The target was a DUF7736 domain-containing protein from Enterococcus.

Target sequence: MTDQEKVIFSAYTSIYISSNISAMHEYIESKIKRTLFSHELIDPEVQKEIREKVSSDYNKIDVTERKKVERALYE

Starting nanobody, numbered sequentially along its chain: EVQLVESGGGLVQAGGSLRLSCAASGSISNILGMGWYRQAPGKQRVVVASIDSNGNIYYSNSVKGRFTISRDNAKNTVYLQMNSLKPEDTAVYYCWLLKPFFNPYWGQGTQVTVSS

The two are predicted to dock like this:
């Protein structure tokens, strides 16, 4: 999984695997097209908006790679 | 597990100043943001100020120009300098810290009382 794919995965799943918090934050802002302050991230409506706006990029990540990461985190 | 310890609250006259501190300890890597909420009696807890991992700062309109948030990354401590205090600022002030997974951690709260 590339560094950018790790950013996309982290933004969609809320499972943080990126090594770069700033890159994830900037990516999210690029998808929702507004500044996003950290206190807003706990709002369920904002979280839903993020998942919706990121979903097409997330679905482009190889399904096998996505499942592998999910399994490793829950072992 | 993250622990947040607030300090600096108290009683102050209107027009006065206080500085709140919040020290974070425990599993404190990968912080998305830190900040302050407050809750006045009978009201909902609302955001006062926040500082994110990029250094972007938010202030609620009621405190802009009077309050300043800052962070000491070496100490994992966030500060709230509160100037020109008003009776309306009377509340319990809560520190919070956000890690990935959009799961906030909250401090115990510190009382700030501004007398007229």
């Amino acid at each position: 999984m590339t560094d950018q794919e790790k950013v996309i995965f982290s933004a969609y799943t809320s499972i943080y695997i990126s090594s770069n918090i700033s890159a994830m934050h900037e990516y999210i802002e690029s998808k929702i097209k507004r500044t996003l302050f950290s206190h807003e991230l706990i709002d369920p409506e904002v979280q839903k908006e993020i998942r919706e706006k990121v979903s097409s990029d997330y679905n482009k990540i190889d399904v096998t790679e996505r499942k592998k990461v999910e399994r490793a985190l829950y072992e | 597990e993250v622990q947040l310890v607030e300090s600096g609250g108290g009683l102050v006259q209107a027009g006065g100043s206080l500085r709140l501190s919040c020290a974070a300890s425990g599993s404190i890597s990968n912080i998305l943001g830190m900040g302050w909420y407050r809750q006045a009696p009978g009201k909902q807890r609302v955001v006062v100020a926040s500082i994110d991992s990029n250094g972007n700062i938010y202030y609620s309109n009621s405190v802009k120009g009077r309050f300043t948030i800052s962070r000491d990354n070496a100490k994992n401590t966030v500060y709230l300098q509160m100037n020109s205090l008003k009776p309306e600022d009377t509340a319990v002030y809560y520190c919070w810290l956000l890690k990935p997974f959009f799961n906030p951690y909250w401090g115990q709260g510190t009382q700030v009382t501004v007398s007229s």

All structures and binding changes described here were computed by prediction, not measured.

The first round changed N to R at position 56 and K to Q at position 99, and the predicted verdict on binding was a large improvement. The starting nanobody had no reliable placement on the target. Now its R56, in CDR2, formed a salt bridge with target E29, lay against T35 and F37, and hydrogen-bonded to the L36 backbone. Q99, in CDR3, made no lasting contact. Arginine's reach and charge offered a plausible explanation, although neither edit was tested alone. Both were carried forward.

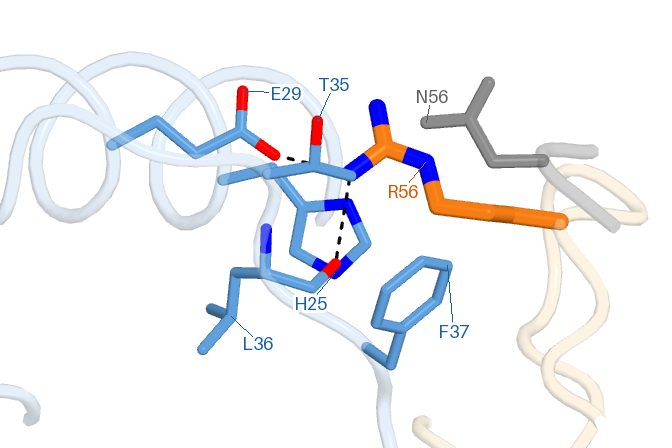
N to R at position 56, with the old side chain gray, the new one orange, and target H25, E29, T35, L36 and F37 blue. These views use one predicted model apiece and draw its polar contacts as dashes; the text follows the consensus of the predictions, so the two can differ.

Changing S to G at position 50 and D to E at position 52 made predicted binding far weaker. In the best design so far, S50 hydrogen-bonded to target H39 and D52 rested on target H25. With the hydroxyl removed and the acid lengthened, the binder could not be placed with confidence.

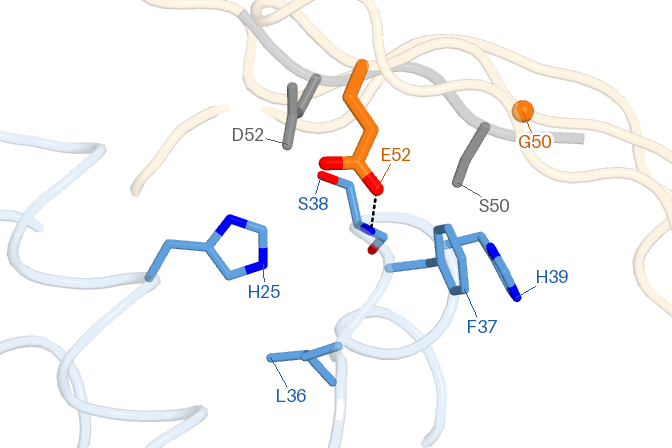
S to G at position 50 and D to E at position 52, near target H25, S38 and H39.

When the binder carried L to F at position 98, its expected affinity fell steeply. Leucine and phenylalanine both met target Y16, L41 and I42, so the contacts did not explain the loss. The rigid ring may have fitted this hydrophobic patch less well.

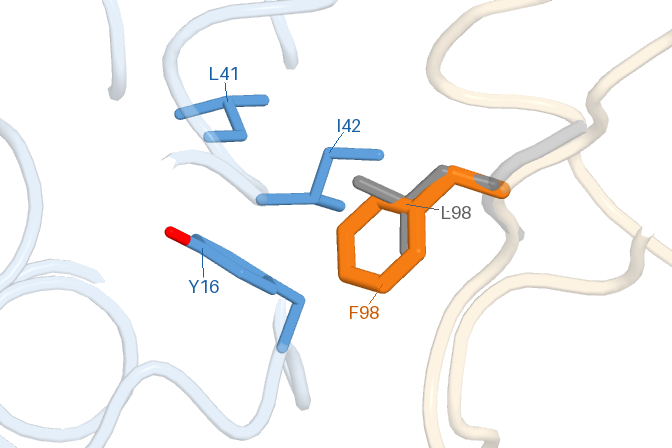
L to F at position 98, beside target Y16, L41 and I42.

For Y to N at position 58 with W to Y at position 96, the computed call was far worse. Binder Y58 had covered target F37 and H39, while W96 spanned target S38, H39 and I42. Shrinking both presumably stripped packing from around H39, and no dependable binding mode remained.

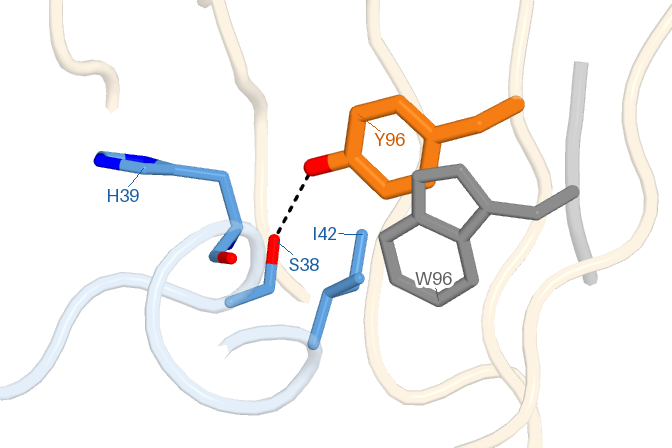
W to Y at position 96, beside target S38, H39 and I42.

With W to V at position 96 and P to F at position 100, the modelled grip loosened greatly. Valine only grazed target I42, giving up tryptophan's broad coverage. F100 reached target I21, M24, H25 and L41, where proline had met S19, but binder N30, L32 and I51 lost contacts. The new hydrophobic packing apparently did not make up for these losses.

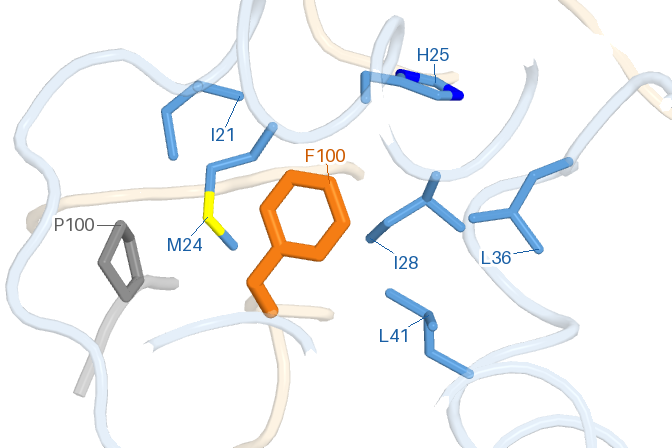
P to F at position 100, with the old binder laid onto the new pose, near target I21, M24, H25 and L41.

The predicted outcome of Y to L at position 58 was a much less stable complex, with no trustworthy pose. Leucine kept a hydrophobic side chain here, which suggested that target F37 and H39 favored something more specific, such as tyrosine's flat ring.

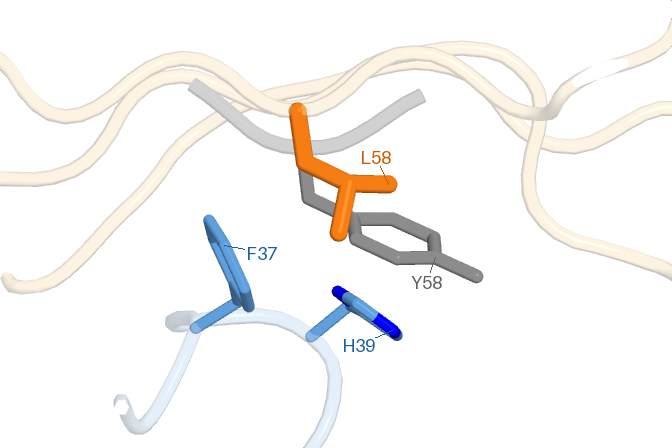
Y to L at position 58, beside target F37 and H39.

For G to D at position 33 with R to Q at position 56, the computed verdict was much poorer binding, and the placement became uncertain. Neutral glutamine could not keep arginine's salt bridge to target E29, while aspartate put a charge where glycine had skimmed target S38. Either could have been responsible.

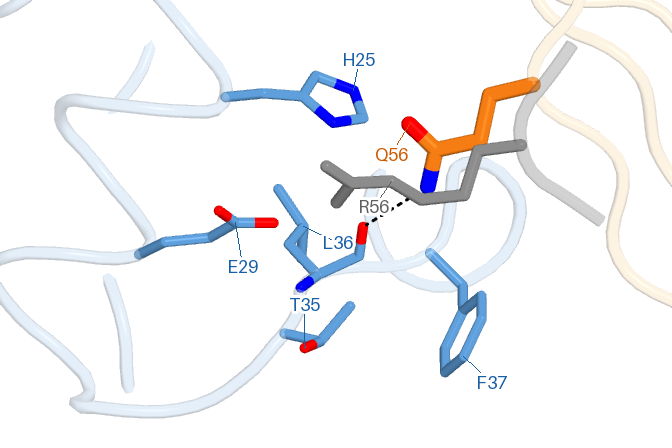
R to Q at position 56, near target E29, T35, L36 and F37.

On its own, G to R at position 33 made modelled binding far weaker. Glycine had scarcely met target S38, yet its replacement left no convincing pose. Its value in CDR1 may have lain in its small size or its backbone freedom.

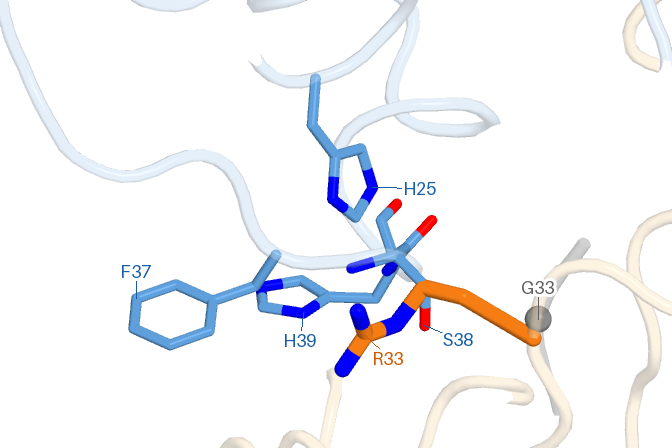
G to R at position 33, laid onto the earlier design's pose, near target H25, F37, S38 and H39.

With Y to M at position 58, expected affinity fell. Methionine still lay against target F37 and H39, as tyrosine had, and cost less than leucine. Its flexible chain probably followed the two rings but only partly replaced an aromatic face.

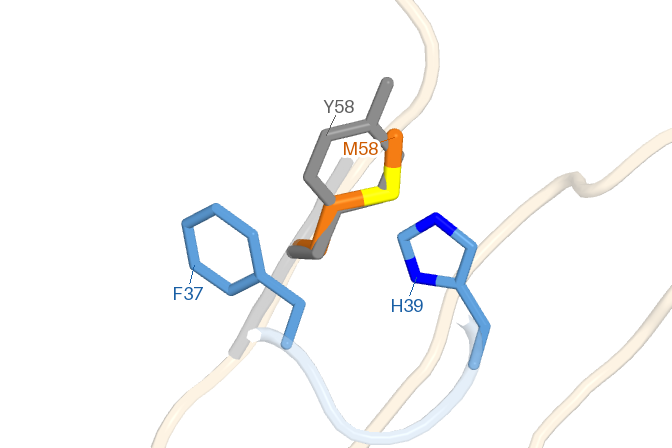
Y to M at position 58, beside target F37 and H39.

The next round changed P to I at position 100, and the predicted call was worse. Proline's contact with target S19 gave way to a hydrogen bond between the backbones of I100 and target Y16. Binder N30 moved from target S19 to Y16, and binder F101 and F102 gained contacts, but L32 lost target M24 and L98 lost target Y16. The rearrangement seemed to cost more than it returned.

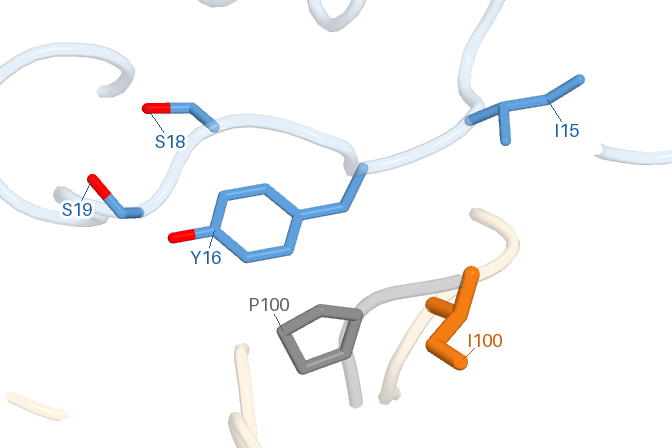
P to I at position 100, near target I15, Y16, S18 and S19.

After S to G at position 50 and I to L at position 57, the computed grip slackened sharply and no clear pose emerged. Binder I57 had only brushed target F37. Suspicion therefore fell on losing serine's hydrogen bond to target H39, though that edit was again not isolated.

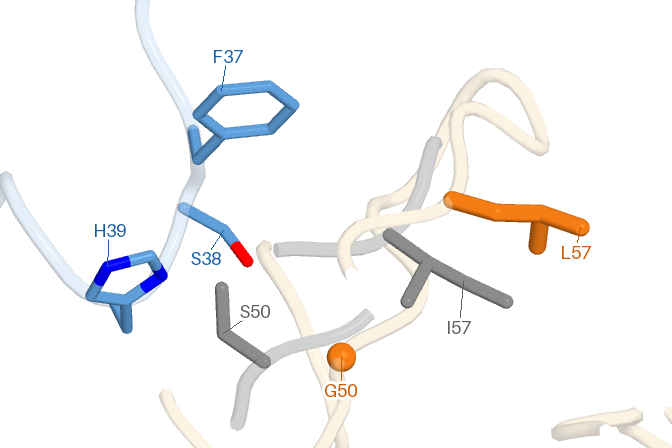
S to G at position 50 and I to L at position 57, near target F37, S38 and H39.

Together, S to T at position 50 and S to F at position 53 were predicted to destabilize the complex. Threonine stayed against target H39 but lacked serine's hydrogen bond. F53 spread over target I21, S22 and H25, where S53 had hardly reached I21, while binder N30 and L32 lost contacts. Gains in one loop thus came with losses in its neighbor.

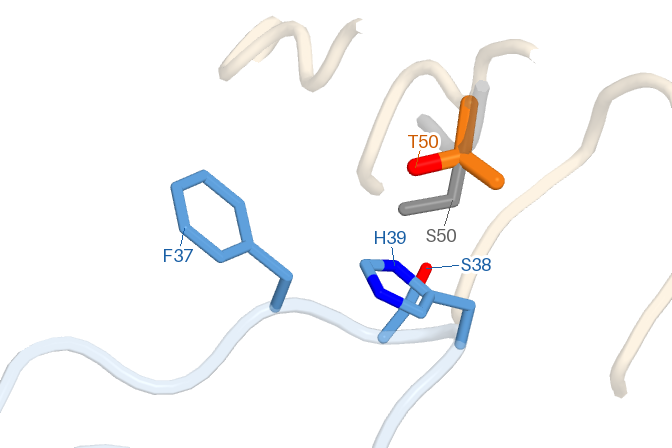
S to T at position 50, beside target F37, S38 and H39.

The verdict on W to Q at position 96 was that predicted binding worsened. Tryptophan had covered target S38, H39 and I42, whereas glutamine merely grazed I42. The pose shifted, and binder N30 and L32 changed partners, suggesting that the large indole ring had helped seat the whole nanobody.

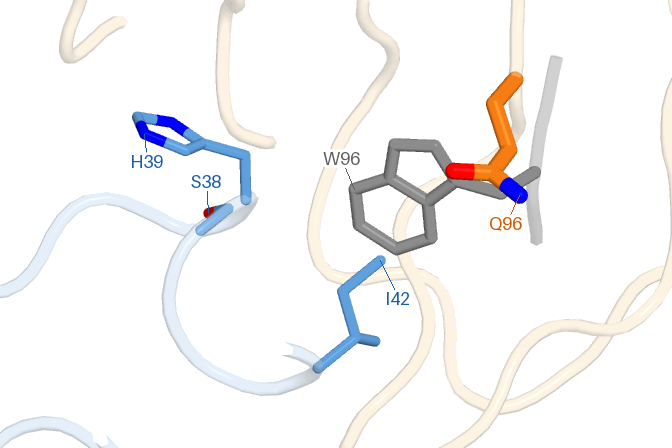
W to Q at position 96, beside target S38, H39 and I42.

Combining Y to R at position 58 with L to Y at position 98 made computed binding much weaker, with no reliable placement. A charged chain replaced the ring that had faced target F37 and H39, and a larger, more polar group replaced the leucine against target Y16, L41 and I42. Both positions had already tolerated substitution poorly.

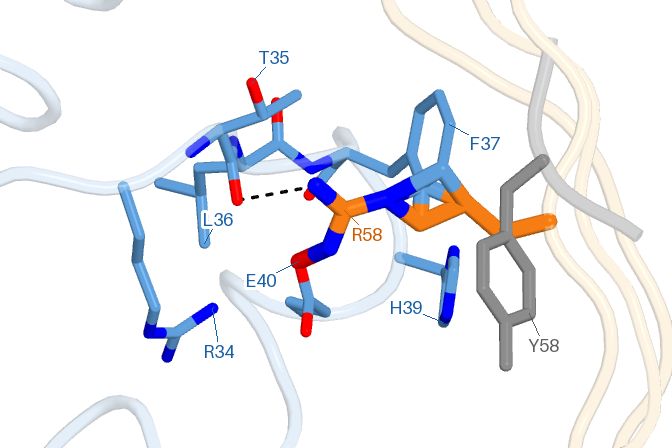
Y to R at position 58, near target F37, H39 and E40.

When the binder carried R to H at position 56 and L to W at position 98, expected affinity dropped greatly and the pose was unresolved. Histidine, short and mostly neutral, was unlikely to bridge to target E29. Tryptophan may have crowded the target's Y16, L41 and I42 patch.

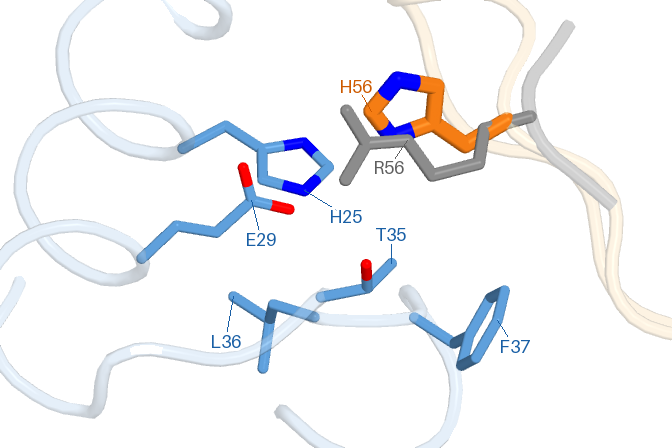
R to H at position 56, near target H25, E29 and F37.

For M to S at position 34, the predicted call was better. Both residues only skimmed target S38, so the contacts gave no explanation, although an indirect effect on the shape of CDR1 was possible. The edit joined R56 and Q99 in the best design so far.

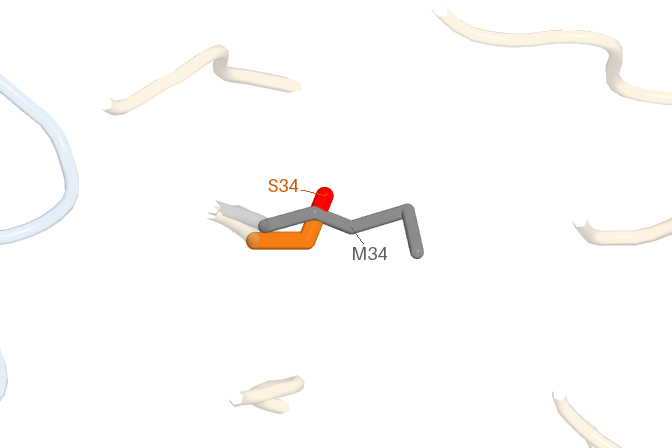
M to S at position 34, with no target residue close enough to be drawn.

With P to I at position 100 and N to G at position 103, the modelled grip tightened, and both edits were kept. Isoleucine lay along target I17, S18 and S19, where proline had met only S19. Binder D52 and N54 gained target I21, while L32 lost target M24 and R56 lost target T35. Position 103 made no persistent contact before or after. Since I100 alone had fared worse earlier, its effect probably depended on glycine's flexibility, the newly present S34, or both.

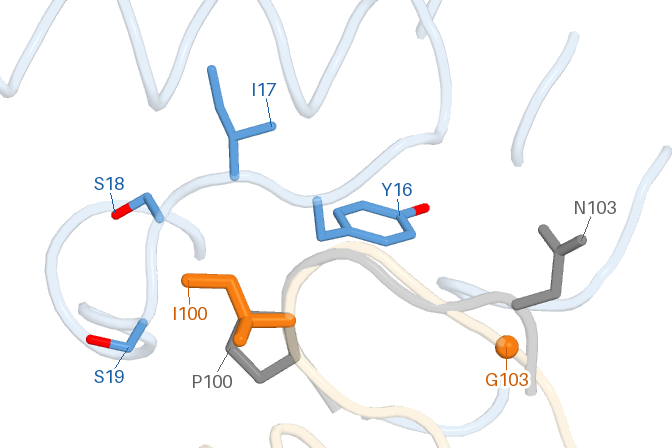
P to I at position 100 and N to G at position 103, with target Y16, I17, S18 and S19.

The computed outcome of G to W at position 33 with Y to N at position 58 was a strongly destabilized complex. Where glycine had just brushed target S38, tryptophan met Y16, I21, M24, S38 and L41 and hydrogen-bonded to H25. However, N58 left target H39 and hardly reached F37, binder S50 lost its hold on H39, and binder N30 lost target S19. The added contacts apparently could not offset these losses.

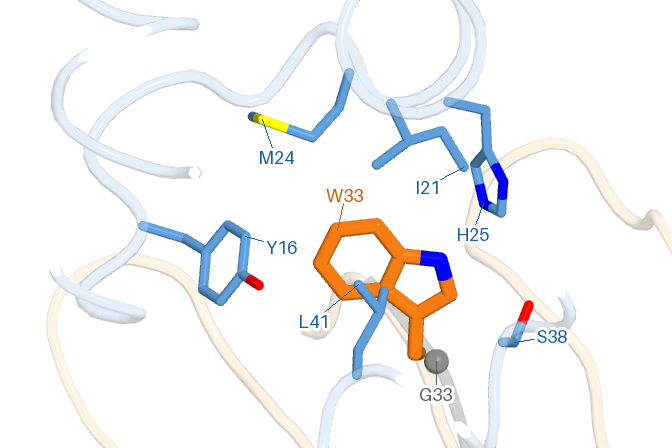
G to W at position 33, among target Y16, I21, M24, H25, S38 and L41.

The best design overall carried S34, R56, Q99, I100 and G103. It had a confidently modelled interface and was predicted to bind far better than the starting nanobody.

Final sequence: EVQLVESGGGLVQAGGSLRLSCAASGSISNILGSGWYRQAPGKQRVVVASIDSNGRIYYSNSVKGRFTISRDNAKNTVYLQMNSLKPEDTAVYYCWLLQIFFGPYWGQGTQVTVSS

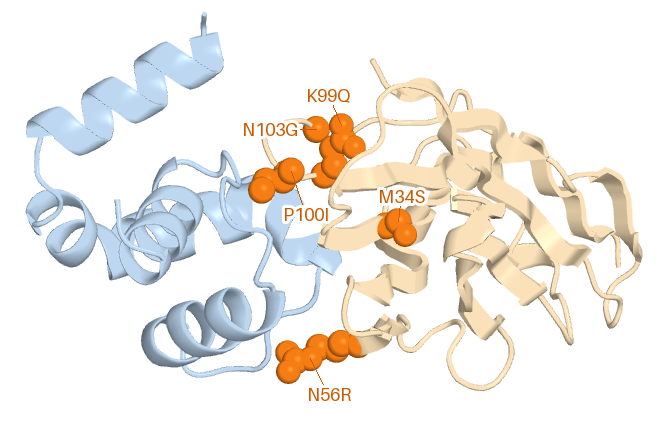
The whole final complex, with the target pale blue, the binder pale orange, and side chains that differ from the start as orange spheres.

Against this target, the predictions favored a binder that surrounded target H39 and its neighbors. That meant a small hydrogen-bonding serine at position 50, tyrosine at 58 against target F37, and a broad tryptophan at 96 reaching target I42, with support from framework Y37, V47 and W106. They also favored a long, positive arginine at 56 to pair with target E29, and leucine at 98 for the target's Y16, L41 and I42 patch. Isoleucine at 100 suited target I17 to S19 when accompanied by S34 and G103. The predictions argued against bulky or charged replacements for binder G33, aromatic rings at 98, smaller side chains at 96, nonaromatic ones at 58, and large additions that gained new contacts while established ones were lost.